Editing a minibinder against a Fis family transcriptional regulator

Target, a Fis family transcriptional regulator from Cyanophyceae: MDPITTAIVAAVANLSKDVIKDSYNALKTALKKKFSTQSDLINAVDGLEKKPDSSGRQATLQEEVEIAKVNDDPELVQLAQDLLDKLKEQPGGQQVINQTISNVKYAATSGTGTASISSITEHQSSKDNKDD

Starting binder: DRNRTLARYLARLARYARYYARAVRRDRYSERADRYAYQFSYYYDRMQNFLRRYARNSGGARRAYRIFRRYLREFNRLRQ

Predicted complex (target, then binder):
Amino acid sequence: MDPITTAIVAAVANLSKDVIKDSYNALKTALKKKFSTQSDLINAVDGLEKKPDSSGRQATLQEEVEIAKVNDDPELVQLAQDLLDKLKEQPGGQQVINQTISNVKYAATSGTGTASISSITEHQSSKDNKDD
Amino acid sequence: DRNRTLARYLARLARYARYYARAVRRDRYSERADRYAYQFSYYYDRMQNFLRRYARNSGGARRAYRIFRRYLREFNRLRQ
Repeated sequence: MDPITTAIVAAVANLSKDVIKDSYNALKTALKKKFSTQSDLINAVDGLEKKPDSSGRQATLQEEVEIAKVNDDPELVQLAQDLLDKLKEQPGGQQVINQTISNVKYAATSGTGTASISSITEHQSSKDNKDD
Repeated sequence: DRNRTLARYLARLARYARYYARAVRRDRYSERADRYAYQFSYYYDRMQNFLRRYARNSGGARRAYRIFRRYLREFNRLRQ
């Protein structure tokens, strides 16, 4: 699992600690210099901050980090490593990182659905006549 | 390209609708089902936001919107 996803997910649960918060904000600022605030990546970061322990939000961030190829940017990778180093210095920090890696690996599920869900052929009865 | 962006959102919606359906068949209350439900809802909201800002009057947007509503209806049916 990449260091950027790991660092962000582990850090957002620990933002009450100033050293973690400052290092996290440095990484987030660097991300915002490279990606629009309207991008799916920045939106995924913002969503995770609202519920740091949500496995769906963690998985969404991992997907967006991969799509945006954030690991190809050495500045962002270095900032993520710096944040991981500061997390390891905290009491129990290595255990937090290990738990983060375990929690996020569900996003790597290669489950191809059995695909019998028809994407549908639905015919809503007469009740559904609005488009949004 | 806006059409390429819409196609990516629709592919994500189709993917997570299928994954959710598979997870629900095994265990509706599993963490995996909850995760895929969230991922579907995330790309649903992102596509809706994109359509509002960039594509609301194009034919491609209207077609994308009809396909997306089909996925939403099936997703909601499975959640019941």

All structures and outcomes here were computed predictions, and binding was never measured.

Step 1. Y19F+R46L gave a large loss in predicted binding relative to the starting design, which remained the current lead. Binder Arg46 had formed a salt bridge with target Asp40, hydrogen bonded to the backbone of target Gln38 and rested against target Asn43. Binder Tyr19 had lain against target Gly111 and Thr112. The variant could not be placed reliably. Leucine cannot make arginine's polar contacts, a likely cause, although Y19F may have contributed.

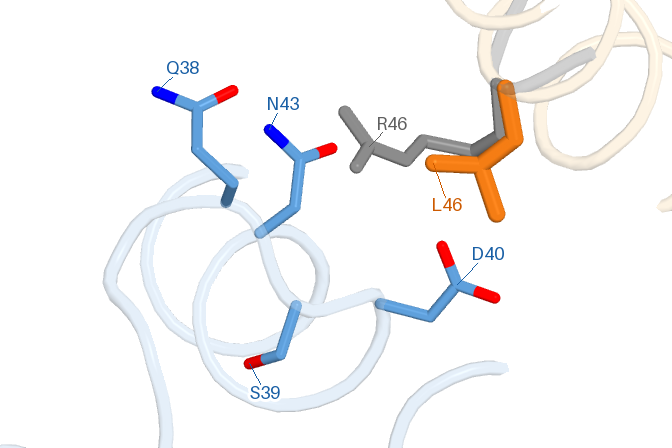
R46L, with the variant overlaid on the earlier pose, showing the old side chain in gray, the new one in orange and target Gln38, Ser39, Asp40 and Asn43 in blue. Dashes in these pictures mark polar contacts in a single prediction; a bond that most other predictions lack is treated as absent in the text.

Step 2. With R12K+R22T+R69K+E74I swapped in, the binder was predicted to be weaker than the current lead, and the edits were dropped. Binder Arg12 had made a salt bridge with target Glu63, while binder Arg22 only grazed the target and binder Arg69 and Glu74 had no lasting contact. No dependable pose emerged. Lysine keeps the charge, so arginine's reach and broad hydrogen bonding group may matter at position 12, but that edit was not isolated.

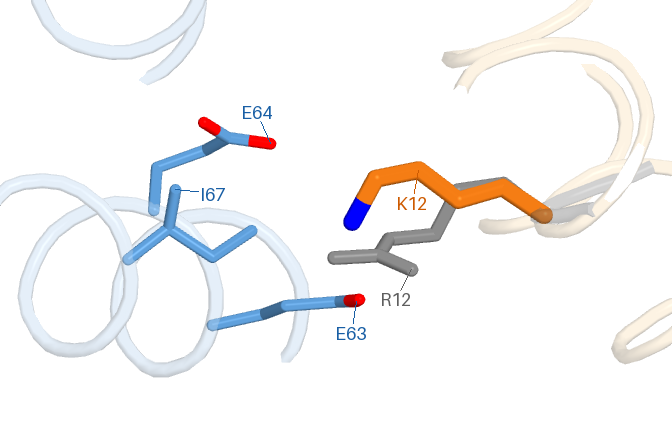
R12K overlaid on the earlier pose, beside target Glu63, Glu64 and Ile67.

Step 3. Against the current lead, R22E+R28P roughly tied on predicted affinity and was not kept. In a shifted pose, binder Glu22 lay against target Ala115, and binder Arg18 reached target Ile117. Position 28, in a binder loop, stayed out of contact. The added contacts along the binder's first helix brought no evident net benefit.

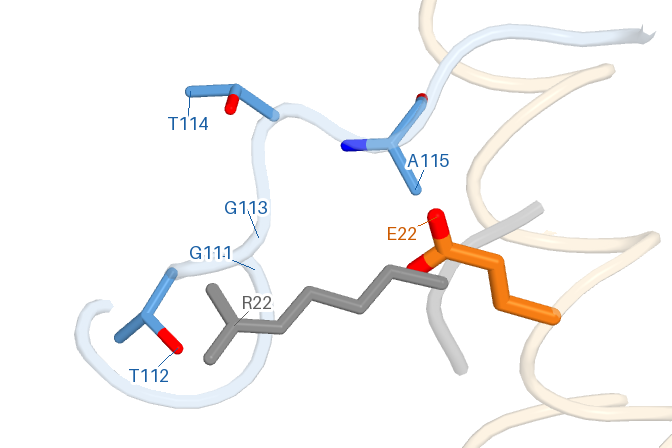
R22E beside the target stretch from Gly111 to Ala115.

Step 4. Relative to the current lead, R25Y+Y42N made a far poorer predicted binder and was discarded. Binder Tyr42, on the second helix, had pressed against target Ala44 and Thr60 and hydrogen bonded to the target backbone at Asp40 and Ala44. The variant had no trustworthy placement. Since binder Arg25 had made no stable contact, replacing the broad ring with a small polar amide was the likelier cause.

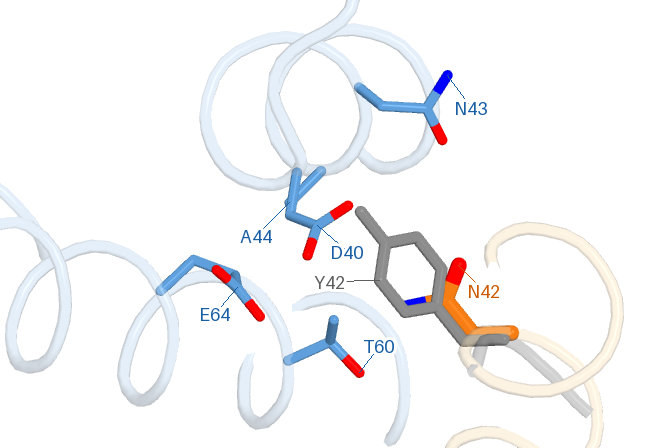
Y42N overlaid on the earlier pose, among target Asp40, Asn43, Ala44, Thr60 and Glu64.

Step 5. For D1S+R35T, the computed result was a gain in binding, and the variant became the current lead. Binder Arg35 had leaned on target Ser55 and Gly56, whereas the shorter threonine touched only Gly56. The pose moved, and binder Arg46 gained a hydrogen bond to target Asn43. A compact residue opposite the glycine may have let the helix seat better, though D1S, away from the interface, was not tested separately.

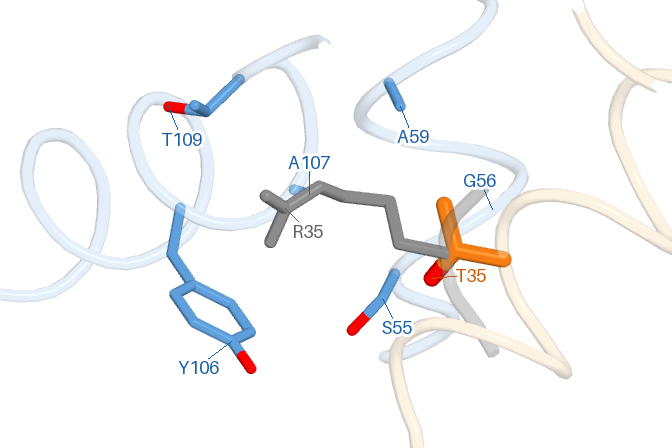
R35T with target Ser55, Gly56, Ala59 and Tyr106.

Step 6. Swapping in Q39M gave a stronger predicted binder, which took over as the current lead. Binder Gln39 had only brushed target Gly56, Ala59, Thr60 and Glu63, while methionine settled against Ala59. A flexible nonpolar chain plausibly suits that methyl group better than an amide does. Hydrogen bonds also rearranged: binder Arg32 and Tyr42 gained them with target Ser110 and Asn43, respectively, while binder Tyr43 and Arg46 lost theirs with target Glu63 and Asn43.

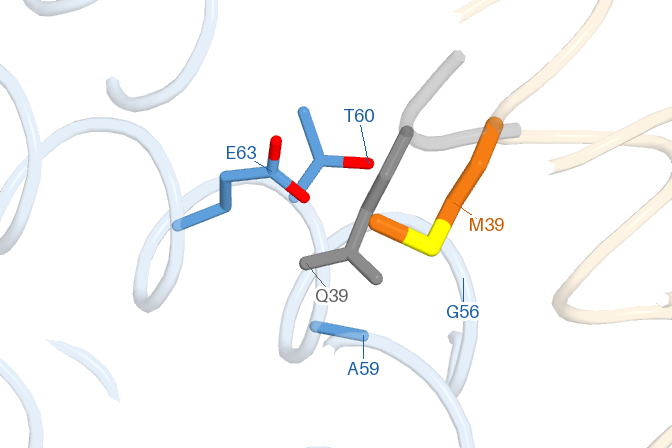
Q39M facing target Gly56, Ala59, Thr60 and Glu63.

Step 7. R15I+F68S beat the current lead on predicted affinity, and both edits were carried forward. Binder Arg15 had by then only a glancing contact with target Glu63, and isoleucine merely skimmed target Ala108 and Ser116. Binder position 68 stayed off the interface. As the pose shifted, binder Tyr16 met target Ala108, but binder Glu31 and Arg32 lost their hydrogen bonds to target Ser55 and Ser110. These contacts do not clearly explain the gain.

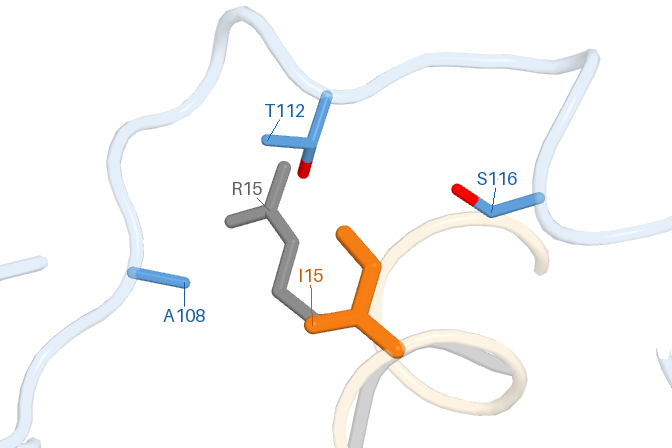
R15I near target Ala108, Thr112 and Ser116, with the old binder overlaid on the new pose.

Step 8. R32L+R62N left the binder about equivalent to the current lead in modelled binding and was not adopted. Binder Arg32 had rested on target Tyr106, and leucine touched target Ser110 instead, while binder position 62 remained out of contact. In the altered pose, binder Glu31 regained its hydrogen bond to target Ser55 and binder Tyr16 left target Ala108, changes that may have offset each other.

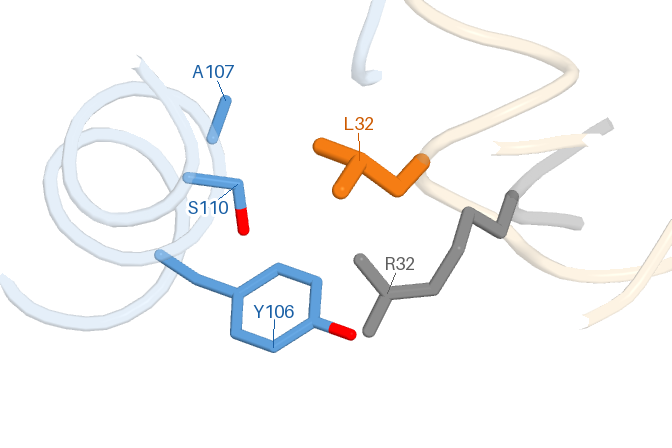
R32L beside target Tyr106, Ala107 and Ser110.

Step 9. The prediction for A11E+Y42S was a large loss of binding, so the current lead stood. Binder Ala11 had sat against target Gly113, and binder Tyr42 had covered target Asn43, Ala44 and Thr60 while bonding to the target backbone. No reliable complex was found. Serine keeps a hydroxyl but lacks the ring's reach and surface, which fits step 4, although a charged residue at position 11 could also have hurt.

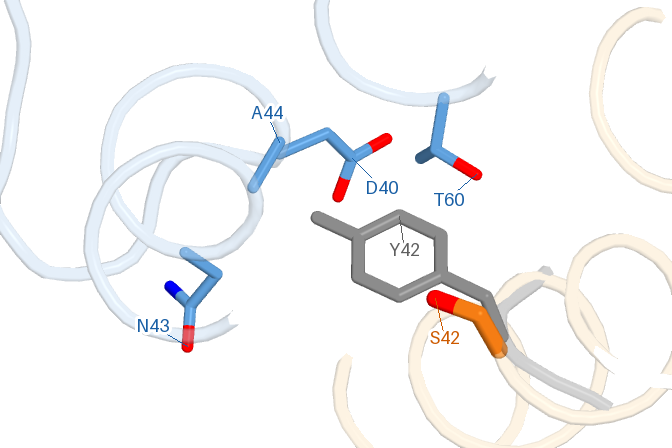
Y42S overlaid on the earlier pose, with target Asp40, Asn43, Ala44 and Thr60.

Step 10. With A11R+I15R, the design was expected to bind much like the current lead, which was retained. Binder Arg15 formed a salt bridge with target Glu63, while binder position 11 lost touch with target Gly113. The pose changed, costing binder Arg12 its salt bridges with target Asp40 and Glu64, and binder Tyr16 its contact with target Ala108. The extra positive charge seemed to redistribute pairings without improving them.

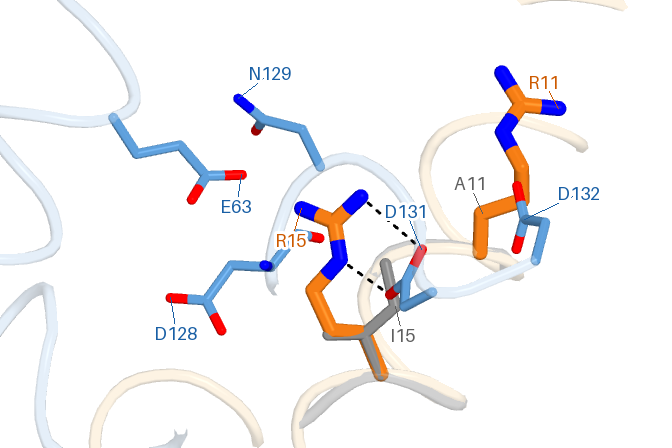
A11R+I15R with target Glu63, Asp128, Asn129, Asp131 and Asp132, the old binder overlaid on the new pose.

Step 11. Against the current lead, R2I+I15R+Y42F+Y54S won on predicted affinity and replaced it. Binder Phe42 gave up tyrosine's hydrogen bonds to the target backbone but nestled against target Asp40, Asn43, Ala44 and Thr60. Binder Arg15 again paired with target Glu63, this time at no cost to the salt bridges of binder Arg12. Binder Tyr16 left target Ala108 as the pose adjusted, and binder positions 2 and 54 had no lasting contacts. The hydroxyl at position 42 appeared dispensable, but no single edit can be credited with the gain.

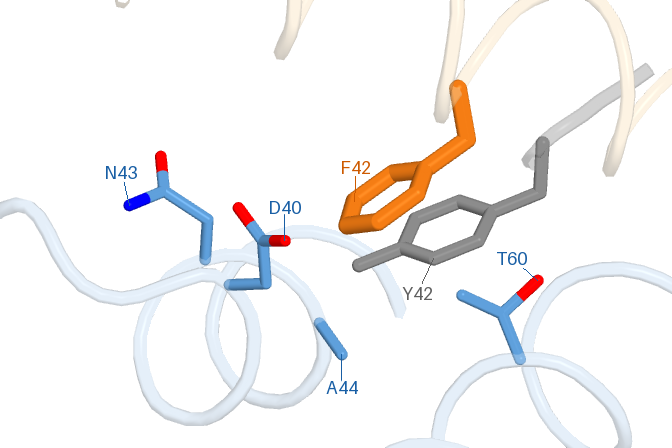
Y42F against target Asp40, Asn43, Ala44 and Thr60.

Step 12. Y38S+M39N+F42V+R46T made a much poorer modelled binder than the current lead and was set aside. Binder Tyr38 had covered target Gly56 and Arg57, binder Met39 had met target Ala59, and binder Phe42 and Arg46 had both engaged target Asp40 and Asn43. The variant's placement was uncertain. Shortening all these side chains probably stripped away much of the second helix's binding face.

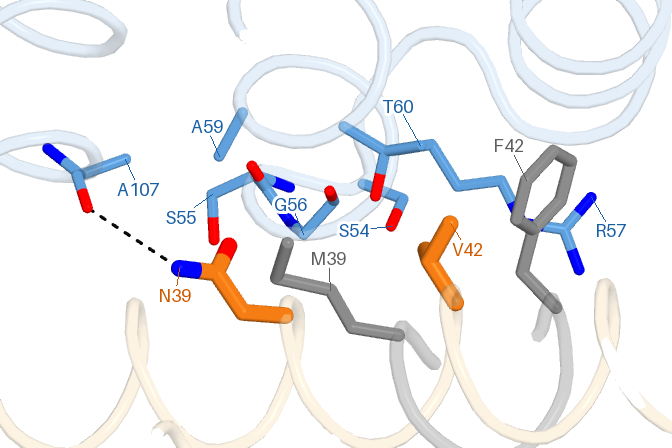
M39N+F42V with target Ser55, Gly56, Arg57, Ala59 and Thr60.

Step 13. Computed binding for R12Q+Y19K+F42L+R46E fell far below that of the current lead, and nothing was kept. Binder Arg12 had paired with target Asp40, Glu63 and Glu64, and binder Arg46 with the same aspartate, while binder Tyr19 was only lightly engaged. No convincing pose remained. Removing one positive charge and reversing another beside acidic residues was probably unfavorable, and losing the ring at position 42 may have compounded it.

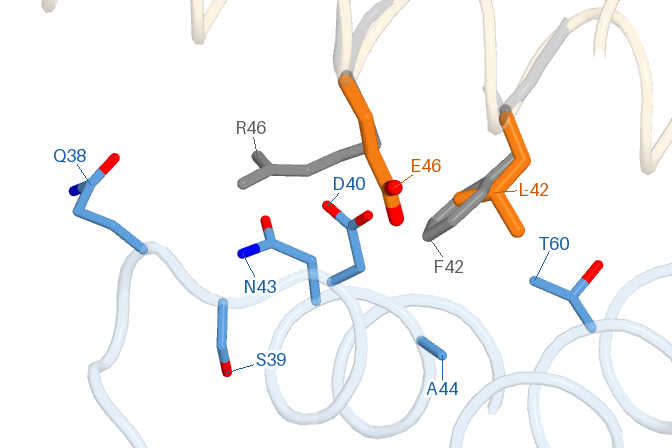
F42L+R46E overlaid on the earlier pose, near target Gln38, Asp40, Asn43, Ala44 and Thr60.

Step 14. Once Y38E+F42L was swapped in, the binder ended up far weaker in prediction than the current lead, and the pair was rejected. Binder Tyr38 had lain over target Gly56 and Arg57, and binder Phe42 over the patch around target Ala44. Without those rings, the binder could not be positioned with confidence. Neither a possible charge partner for target Arg57 nor a nonpolar leucine was apparently enough to offset the loss of both flat surfaces.

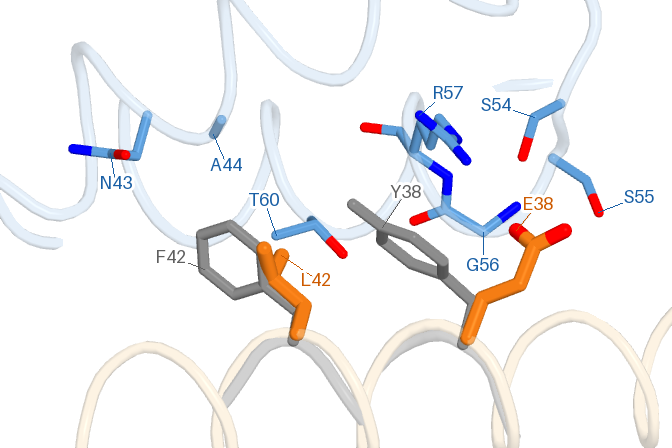
Y38E+F42L overlaid on the earlier pose, with target Asn43, Ala44, Gly56, Arg57 and Thr60.

Step 15. A14E+Y43F lost to the current lead on predicted affinity and went no further. Binder Tyr43 had lain along target Glu63 and Glu64 and hydrogen bonded to the latter, whereas phenylalanine touched only Glu63. The pose moved, and binder Arg15 lost its salt bridge with target Glu63. This hydroxyl seemed useful, although binder Glu14, despite having no stable contact, also added negative charge against an acidic partner.

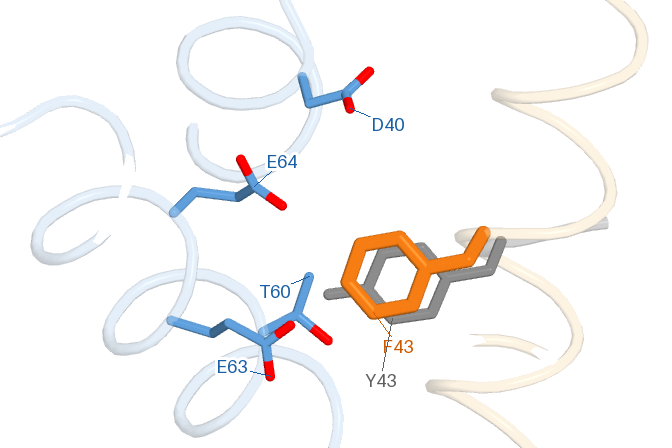
Y43F beside target Asp40, Thr60, Glu63 and Glu64.

Step 16. Relative to the current lead, Y19L+Y43R+Y44R+E74R produced a far poorer predicted binder and was dropped. Binder Arg43 formed salt bridges with target Asp40, Glu63 and Glu64. In the shifted pose, however, binder Arg12 lost target Asp40 and Glu64, and binder Arg15 lost target Glu63. Binder Tyr38 and Phe42 gained contact with target Thr60 and Glu64, while the other edited residues made none that lasted. The new arginine may have competed for partners that were already occupied.

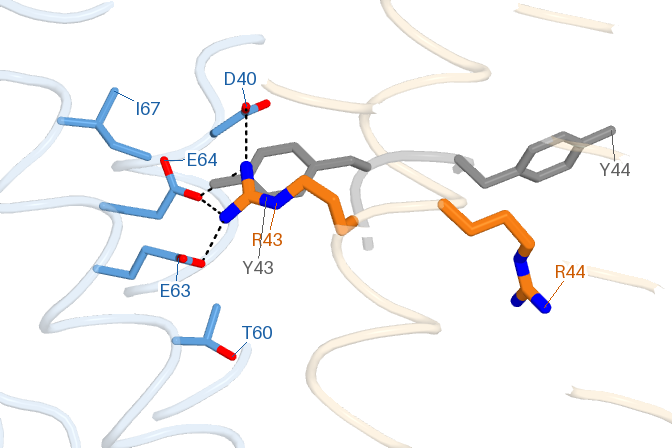
Y43R+Y44R with target Asp40, Thr60, Glu63, Glu64 and Ile67.

Step 17. For T35L+Y71F, the result was a loss in modelled binding, leaving the current lead in place. Binder Thr35 had by then acquired a hydrogen bond to target Ser55. Leucine gave that up while spreading over target Ser55, Gly56, Ala59 and Ala107. The pose shifted, with binder Glu31 leaving target Ser55 and binder Arg32 bonding to the backbone of target Tyr106. The added bulk may have disturbed the fit, though an indirect effect of Y71F, off the interface, cannot be excluded.

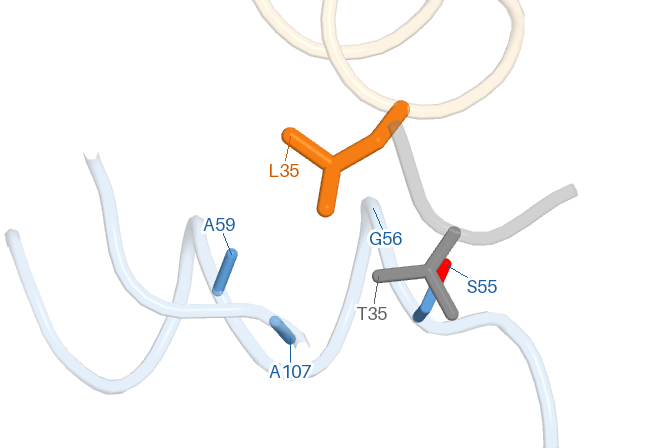
T35L among target Ser55, Gly56, Ala59 and Ala107.

Step 18. Swapping in T35N+R46Y left a far weaker predicted binder than the current lead, and neither edit was kept. Binder Thr35 had engaged target Ser55 and Gly56, and binder Arg46 had made polar contacts with target Gln38, Asp40 and Asn43. The variant found no dependable pose. Tyrosine can hydrogen bond but cannot replace a salt bridge, which points to position 46 without clearing T35N.

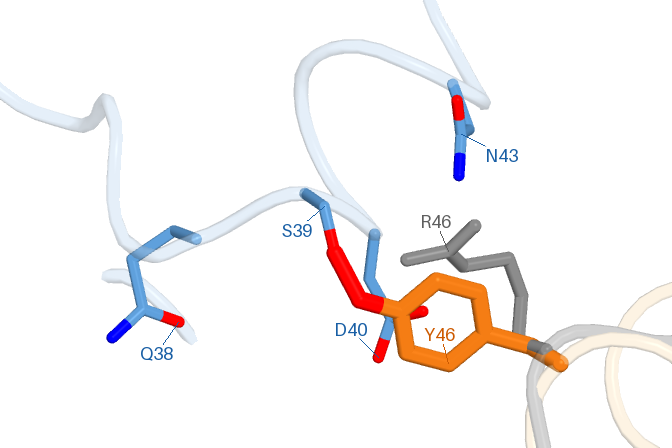
R46Y overlaid on the earlier pose, beside target Gln38, Ser39, Asp40 and Asn43.

The best design overall came from step 11 and differed from the start by D1S+R2I+R35T+Q39M+Y42F+Y54S+F68S. It was predicted to bind far better than the starting design, with a confidently modelled interface.

Final binder: SINRTLARYLARLARYARYYARAVRRDRYSERADTYAYMFSFYYDRMQNFLRRSARNSGGARRAYRISRRYLREFNRLRQ

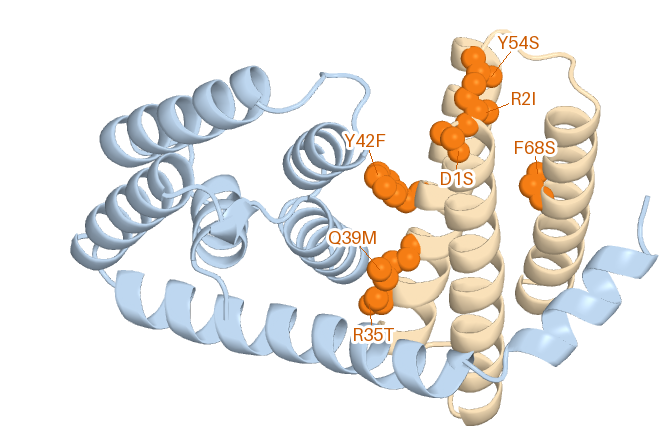
The whole final complex, with the target in pale blue, the binder in pale orange and side chains that differ from the start as orange spheres.

The predictions favor a binder that meets the target's acidic Asp40, Glu63 and Glu64 with well-placed arginines and tyrosine hydroxyls. Binder Arg12 and Arg46 supplied the main salt bridges, and binder Tyr9, Tyr16 and Tyr43 added hydrogen bonds, with binder Arg53 reaching target Gln38 nearby. Binder Arg15 joined this network, but its position also tolerated isoleucine.

Along the binder's second helix, they favor an aromatic ring at position 42, where phenylalanine sufficed, and probably another at 38, over target Gly56 and Arg57. Methionine suited binder position 39, opposite target Ala59, and a compact threonine suited position 35, beside target Ser55. Only Q39M was tested alone, so the other preferences are inferred from combined edits.

The predictions argue against small or aliphatic residues at binder position 42, replacing binder Arg12, Tyr43 or Arg46, and adding bulk at position 35. They also give no support to crowding more arginines around target carboxylates that already have partners.